Substitutions in a nanobody designed against ribosomal protein bL9

An aspartate on a loop of the target draws side chains from all three complementarity-determining regions (CDRs) of the starting nanobody. The target is large ribosomal subunit protein bL9 from Bacillota, and the binder is a single antibody domain of 125 residues. All structures here are computed, and every effect on binding is judged from those models without measurement.

Target sequence: MKVILLQDVKGSGKKGDIIEAANGFAQNYLIKRGLAKPADAQGMAESAAKKQAADFHRAETLKANAALKKELDGKDVTLTVKTGENGKFFGSITNKEVGDRLSELGYDIDKKKISIPAIKEPGRYSATIRISAEETAKITVIVLAKVG

Starting binder: QVQLVESGGGSVQAGGSLRLSCAASGSTFSINYMGWFRQAPGKEREGVAALRTSDGKTYYADSVKGRFTVSLDNAKNTVYLQMNSLKPEDTALYYCAAYIAILQRPLGPEYVSYWGQGTQVTVSA

The two are predicted to dock like this:
Amino acid sequence: MKVILLQDVKGSGKKGDIIEAANGFAQNYLIKRGLAKPADAQGMAESAAKKQAADFHRAETLKANAALKKELDGKDVTLTVKTGENGKFFGSITNKEVGDRLSELGYDIDKKKISIPAIKEPGRYSATIRISAEETAKITVIVLAKVG
Amino acid sequence: QVQLVESGGGSVQAGGSLRLSCAASGSTFSINYMGWFRQAPGKEREGVAALRTSDGKTYYADSVKGRFTVSLDNAKNTVYLQMNSLKPEDTALYYCAAYIAILQRPLGPEYVSYWGQGTQVTVSA
């Protein structure tokens, strides 16, 4: 019989899946324990609508990731920092400072997705931004000293 | 699967205030950002303000910072744009926008999944 899973069931499927299960297993285990419900016409329609929405969400996410990669790859991002008496930075410039600068430029990028070594002096540095599990972008971080 | 209906546009003198509303209906559970764009005649559509629905973080164009406030009523699936200290250059057709993707550029129009039809705001000197 066809049932709609109400939660993840190891060996049977994930929450929201419609599965074909043996009648005894479906009735005496899945349904009786509240792990599934019989798949009626309304339940089938609801499951199909959820799948369609998830597919659209996935497609929109891929489109957004591709647009962001195209925009970021090769971009120069400039940071101006104050220096101490000897020309050295107070501390170091990390993914946090790069993330803050990107936020000022209108990007909402998780700082944990930004990879750059700690920067302690002016120069040009490569940073990698992880857009998704399979996509990255490379930017050039240009660090300038503010002369006081 | 998402419809956006704007309201609250109109005419006002410089220095005045208006509050725009945008009601979202349909499959609204998938919306990750809501926001506002505007387009003046002969100009490109530009981002004005956006709000991340998960935690309420806001993003503003420099031209409106300190004057405009975006807010969200989750119970009504309605985003608002409070516009204070209006200037003639704020005159434009204002569009509500909804974003389905986890967005990394909230004021970028190329990332918008759904648009409203727009509401006119006119600010006279």
């Amino acid at each position: 019989m066809k049932v709609i899973l109400l939660q993840d069931v190891k060996g049977s499927g994930k929450k929201g899946d419609i599965i074909e299960a043996a009648n005894g297993f479906a009735q005496n285990y899945l349904i009786k324990r509240g792990l599934a419900k019989p798949a009626d016409a309304q339940g089938m329609a609801e499951s199909a609508a959820k799948k369609q929405a998830a597919d659209f969400h996935r497609a929109e996410t891929l489109k957004a990731n591709a647009a962001l990669k195209k925009e970021l790859d090769g971009k120069d991002v400039t940071l101006t920092v104050k220096t101490g008496e000897n020309g050295k930075f107070f501390g170091s410039i990390t993914n946090k400072e790069v993330g803050d600068r990107l936020s000022e430029l209108g990007y909402d990028i998780d700082k944990k997705k930004i990879s750059i070594p700690a920067i302690k002096e002016p120069g040009r540095y490569s940073a990698t931004i992880r857009i998704s599990a399979e996509e990255t972008a490379k930017i050039t971080v240009i660090v300038l000293a503010k002369v006081g | 699967q998402v419809q956006l209906v704007e309201s609250g546009g109109g005419s006002v003198q410089a220095g005045g205030s208006l509050r725009l509303s945008c009601a979202a209906s349909g499959s609204t559970f998938s919306i990750n950002y809501m926001g506002w764009f505007r387009q003046a005649p002969g100009k490109e559509r530009e981002g004005v303000a956006a709000l991340r629905t998960s935690d309420g973080k806001t993003y503003y164009a420099d031209s409106v910072k300190g004057r405009f406030t975006v807010s969200l009523d989750n119970a009504k699936n309605t985003v608002y744009l409070q516009m204070n200290s209006l200037k003639p250059e704020d005159t434009a057709l204002y569009y509500c926008a909804a974003y389905i993707a986890i967005l990394q550029r909230p004021l970028g129009p190329e990332y918008v999944s759904y648009w409203g039809q727009g509401t006119q705001v006119t600010v006279s000197a």

Residues are numbered sequentially along each chain, not by an antibody scheme. The aspartate is target D108, which is met by binder Y33 of CDR1, R52 and Y59 of CDR2, and Q104 and P106 of CDR3. The rest of CDR3 reaches a helical surface running from target F56 to E71. Each step is built on, and compared with, the best design so far, called the incumbent. All substitutions are in the binder.

Step 1. It seems from the prediction that L103N, placed in CDR3 of the starting design, is strongly favorable to binding. The leucine only grazes target D108, whereas the asparagine hydrogen-bonds to the backbone of target D110. Binder Y33 and R52 now pack against target D108, and binder K57 bonds to target S103. Meanwhile, binder I100 loses its backbone bond to target H57, and binder A101 eases away from target E60 and T61. The gain may therefore reflect a reseating of the binder more than any single bond. L103N is carried forward.

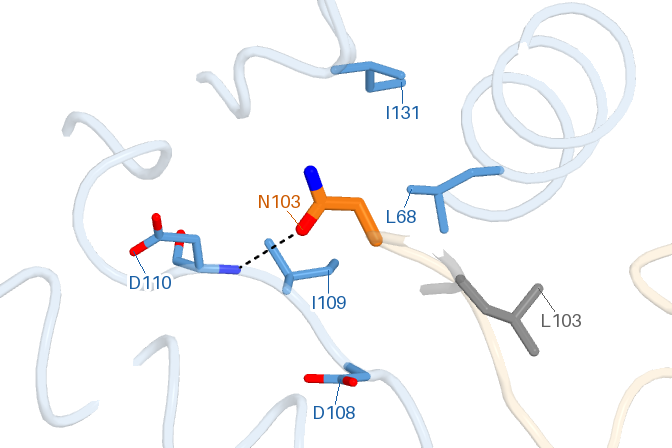
L103N near target D108, I109 and D110, with the old binder laid onto the new pose; the old side chain is gray, the new one orange and the target's residues blue. Here and below, any dashes link polar atoms that lie close in one sampled model; only those that persist from model to model count as bonds in the text.

Step 2. E110Y against the incumbent: a large predicted advantage to the incumbent. Binder E110, in CDR3, lies close to the like charge of target E71, so removing it might seem helpful. Yet the tyrosine variant yields no reliable model of the complex. The ring may be hard to accommodate, but the contacts do not explain the loss.

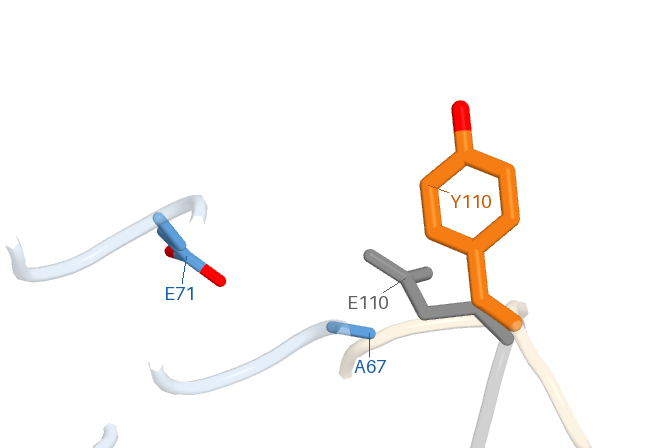
E110Y beside target A67 and E71.

Step 3. The binder is altered by A101E and Y114W, both in CDR3. Its modelled grip on the target is thereby greatly loosened. In the incumbent, A101 lightly brushes target E60, T61 and A64, while Y114 rests on target F56. The variant cannot be placed with confidence, and this step alone cannot divide the blame.

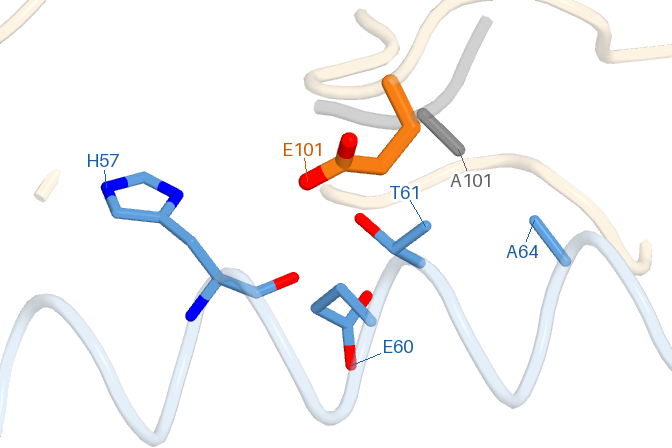
A101E with target H57, E60, T61 and A64.

Step 4. A101E is assessed alone, and the computed verdict is a large loss. Again no trustworthy pose emerges, so this substitution is enough to account for the previous result. A glutamate here probably crowds the helix and brings negative charge next to target E60, both of which alanine avoids.

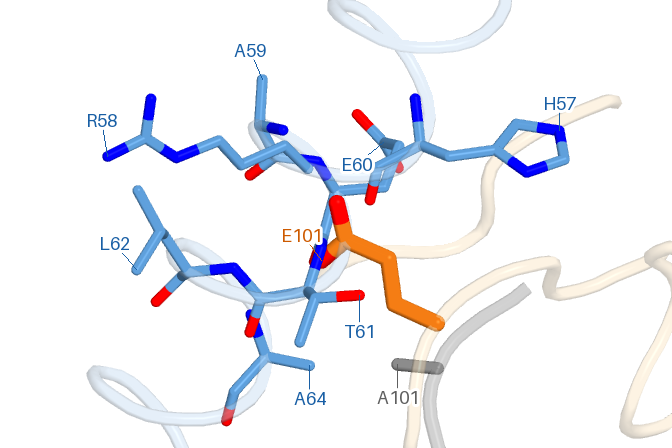
A101E near target E60, T61 and A64, with the variant laid onto the earlier design's pose.

Step 5. Under R105P, predicted affinity for the target falls steeply. This CDR3 arginine forms a salt bridge with target E71 and packs against both that residue and target Y107, linking the helix to the loop. The proline variant has no dependable placement. Proline cannot supply the charge or the reach, and it may also distort the CDR3 backbone.

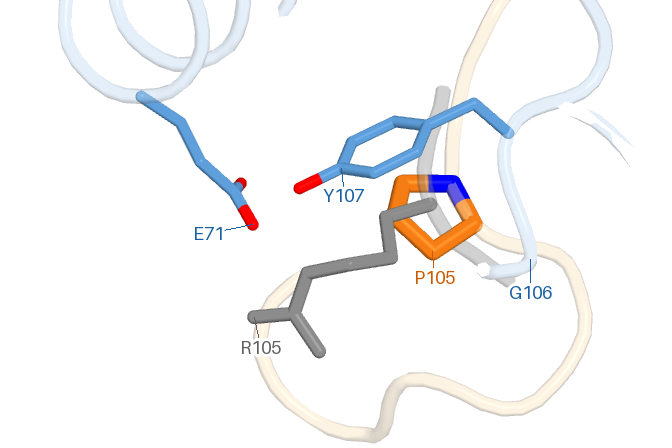
R105P with target E71, G106 and Y107.

Step 6. Y114W, placed alone in the incumbent, appears favorable to modelled binding. Tyrosine and tryptophan both pack on target F56, and no new partner is added. The larger indole plausibly covers the phenyl ring better. Y114W is retained, its benefit having been hidden by A101E in step 3.

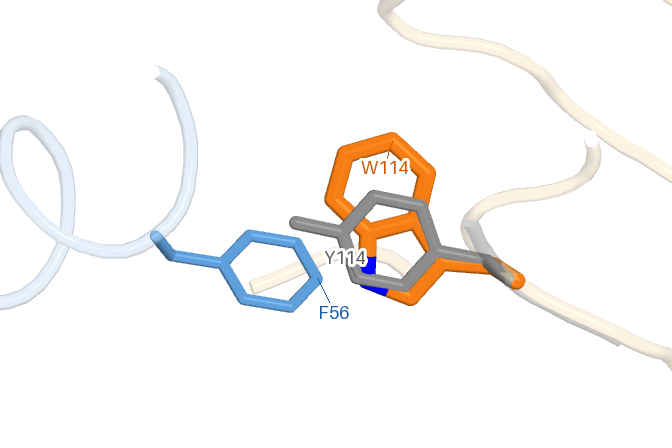
Y114W against target F56.

Step 7. Y59S with R105T against the incumbent: the computed advantage goes to the incumbent by a wide margin. Binder Y59 packs on target D108, and binder R105 spans target E71 and Y107. With both shortened, the complex is no longer modelled confidently. A second loss on replacing R105 is consistent with a need for arginine, although the contribution of Y59S is not separated.

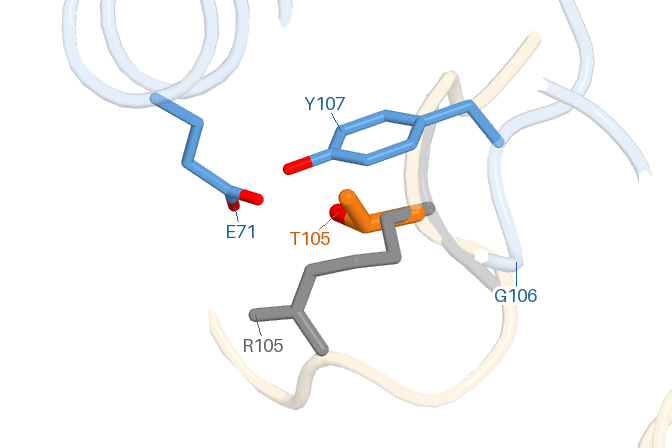
R105T near target E71, G106 and Y107, with the variant laid onto the earlier design's pose.

Step 8. The binder is altered by S113N in CDR3, and its predicted hold on the target is much weakened. Serine both packs against target E60 and hydrogen-bonds to it, while asparagine keeps only the bond. Farther along the helix, binder R105 loses packing with target E71, and binder Y111 with target L68 and E71. The bulkier amide may be nudging CDR3 away from this surface.

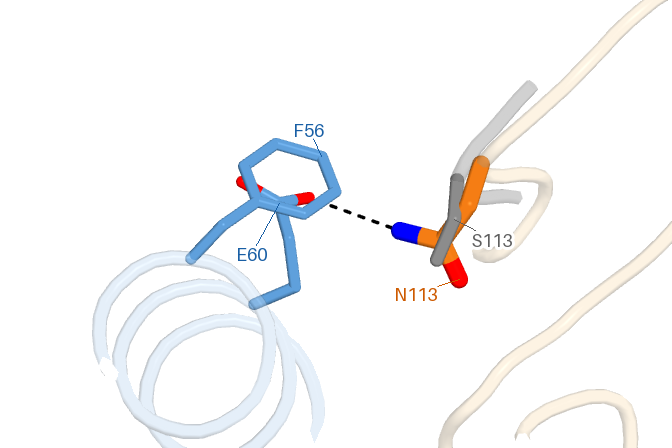
S113N beside target F56 and E60.

Step 9. Y59R and Q104I are assessed together, and the computed verdict is a gain. Where the CDR2 tyrosine only packs on target D108, arginine forms a salt bridge with it. The arginine also bonds to the side chain of target S103 and the backbones of target S103 and Y107, and packs on target S103 and G106. In CDR3, I104 preserves the backbone-to-backbone bond that Q104 makes with target D108. Binder K57 gains a salt bridge to that aspartate, and binder N103 now rests against target K113. A long, positive hydrogen-bond donor suits this oxygen-rich patch, but neither substitution is tested alone, so the credit belongs to the pair. Both are carried forward.

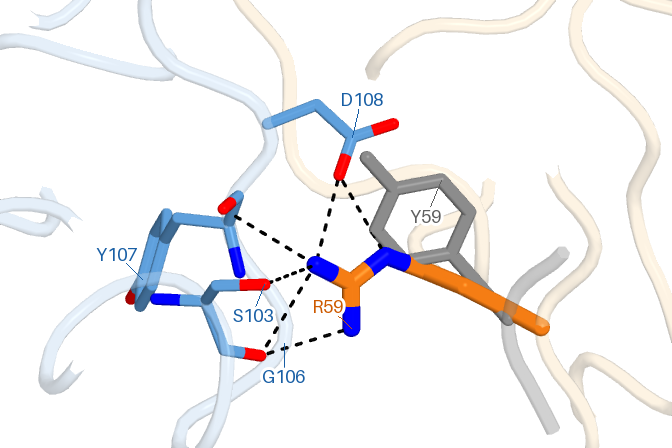
Y59R with target S103, G106, Y107 and D108.

Step 10. Under Y33F, predicted affinity holds about steady. The CDR1 ring still packs on target D108, but its hydrogen bond goes with the hydroxyl. Binder K57 also loses its links to target S103 and D108, and binder R59 its packing on S103. The binder's R52 and R59 may satisfy the aspartate well enough. The incumbent keeps Y33.

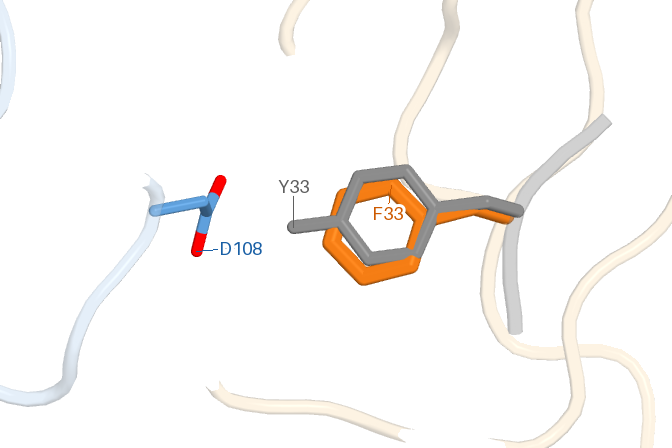
Y33F next to target D108.

Step 11. It seems that N103M is largely inconsequential for modelled binding. Methionine gives up the bond to the backbone of target D110, keeps contact with target K113, and adds packing on target L68 and I109. Binder R59 stops packing on target S103. Nonpolar contact might be offsetting the lost bond. The substitution is not adopted.

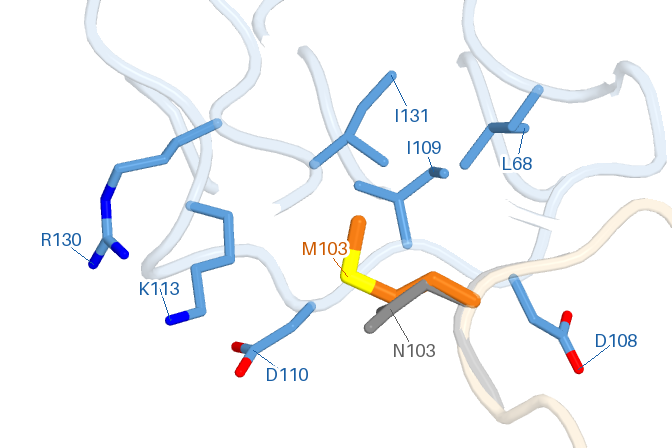
N103M among target L68, I109, D110 and K113.

Step 12. N103A against the incumbent: a predicted tie, so asparagine stays. Alanine has only glancing contact with target L68 and D108, and binder R59 again loses its packing on target S103. Since alanine offers neither the asparagine's bond nor the methionine's packing, neither appears necessary in this background. The gain in step 1 may have come from removing leucine, although the binder has changed since then and the contacts do not settle the matter.

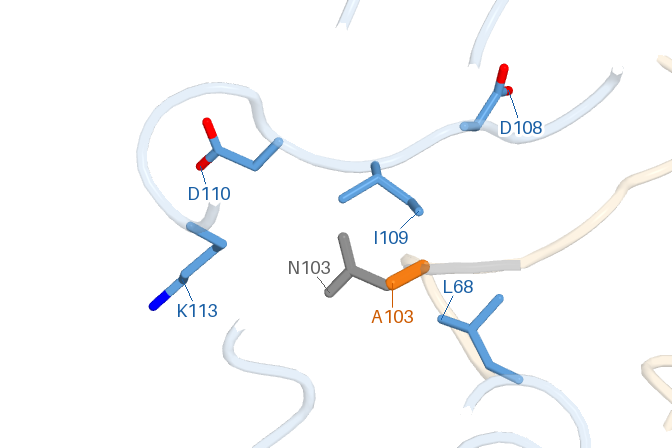
N103A near target L68, D108, D110 and K113.

Step 13. The binder is altered by K57E in CDR2, and its computed grip stays much as it was. The lysine's hydrogen bond to target S103 and salt bridge to target D108 give way to a like charge near the aspartate. Binder R59 shifts its packing from target S103 and G106 to D108. Tolerance of a charge reversal suggests that position 57 is peripheral. K57 remains in the incumbent.

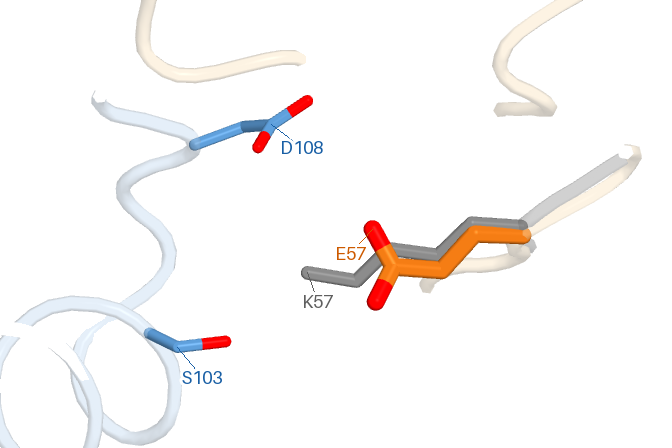
K57E beside target S103 and D108.

Step 14. Y111F is assessed, and the predicted verdict is neutral. Either CDR3 ring lies across target A64, A67, L68 and E71, but phenylalanine lacks the hydrogen bonds to E71 and the L68 backbone. Covering this mostly nonpolar stretch of helix apparently matters more than the hydroxyl does. The incumbent is unchanged.

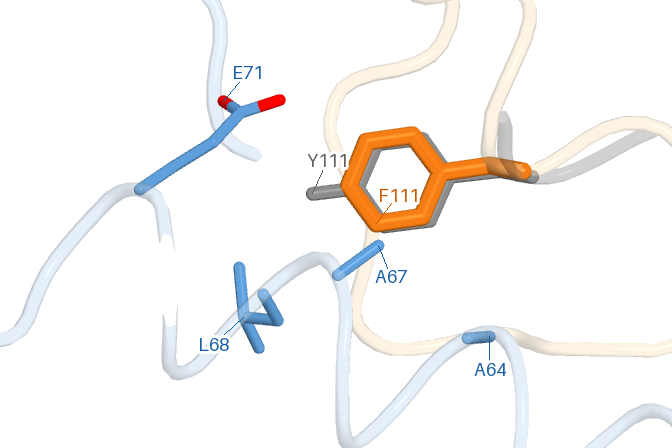
Y111F over target A64, A67, L68 and E71.

Step 15. Under I104R, expected affinity drops sharply. Arginine preserves the backbone bond with target D108, packs on target L68 and D108, and adds hydrogen bonds to target N65 and the backbone of target I131. Binder K57 loses its bond to target S103, and binder N103 its packing on target K113. The added contacts do not explain the loss. One possibility is that burying a charge beside target L68 is costly, whereas glutamine and isoleucine are both neutral. The substitution is discarded.

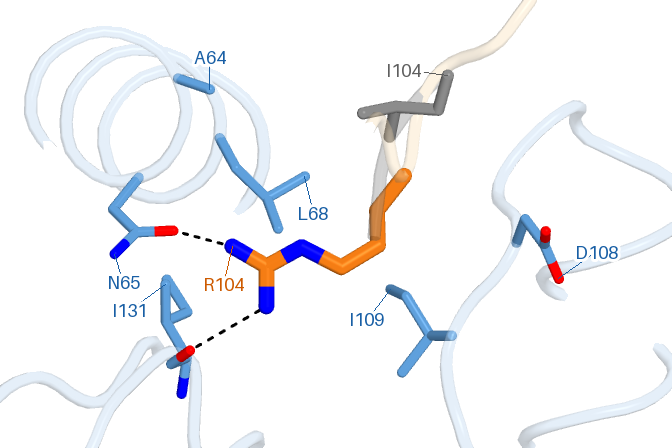
I104R with target N65, L68, D108 and I131.

The best design overall is that of step 9, which carries Y59R, L103N, Q104I and Y114W. Its interface is modelled with confidence, and it is predicted to bind far better than the starting design.

Final binder: QVQLVESGGGSVQAGGSLRLSCAASGSTFSINYMGWFRQAPGKEREGVAALRTSDGKTRYADSVKGRFTVSLDNAKNTVYLQMNSLKPEDTALYYCAAYIAINIRPLGPEYVSWWGQGTQVTVSA

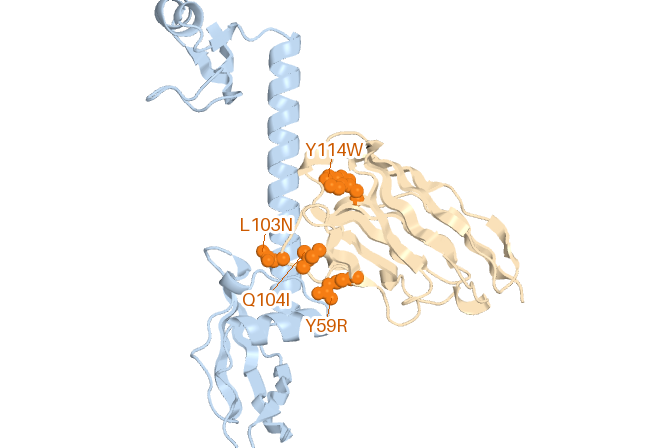
The whole final complex, with the target pale blue, the binder pale orange and the side chains that differ from the start shown as orange spheres.

The predictions favor a binder that holds the target's D108 loop and the neighboring helical surface at once. At the loop, the preferred design places binder R52 and R59 against the aspartate and pairs the backbone of an uncharged residue 104 with the target's backbone; R59 and I104 are supported only as a pair. Along the helix, the models favor binder R105 for target E71, an aromatic ring at 111 over target A64, A67 and L68, and tryptophan at 114 on target F56. Small side chains, as in binder A101 and S113, fare better beside target E60. Binder R52, I100 and P106 also contact the target but are never varied.

The hydroxyls of binder Y33 and Y111 and the positive charge at 57 appear dispensable individually, and position 103 accepts asparagine, methionine or alanine. The predictions argue against glutamate at binder position 101, leucine at 103 in the starting background, arginine at 104, loss of arginine at 105, tyrosine at 110 and asparagine at 113.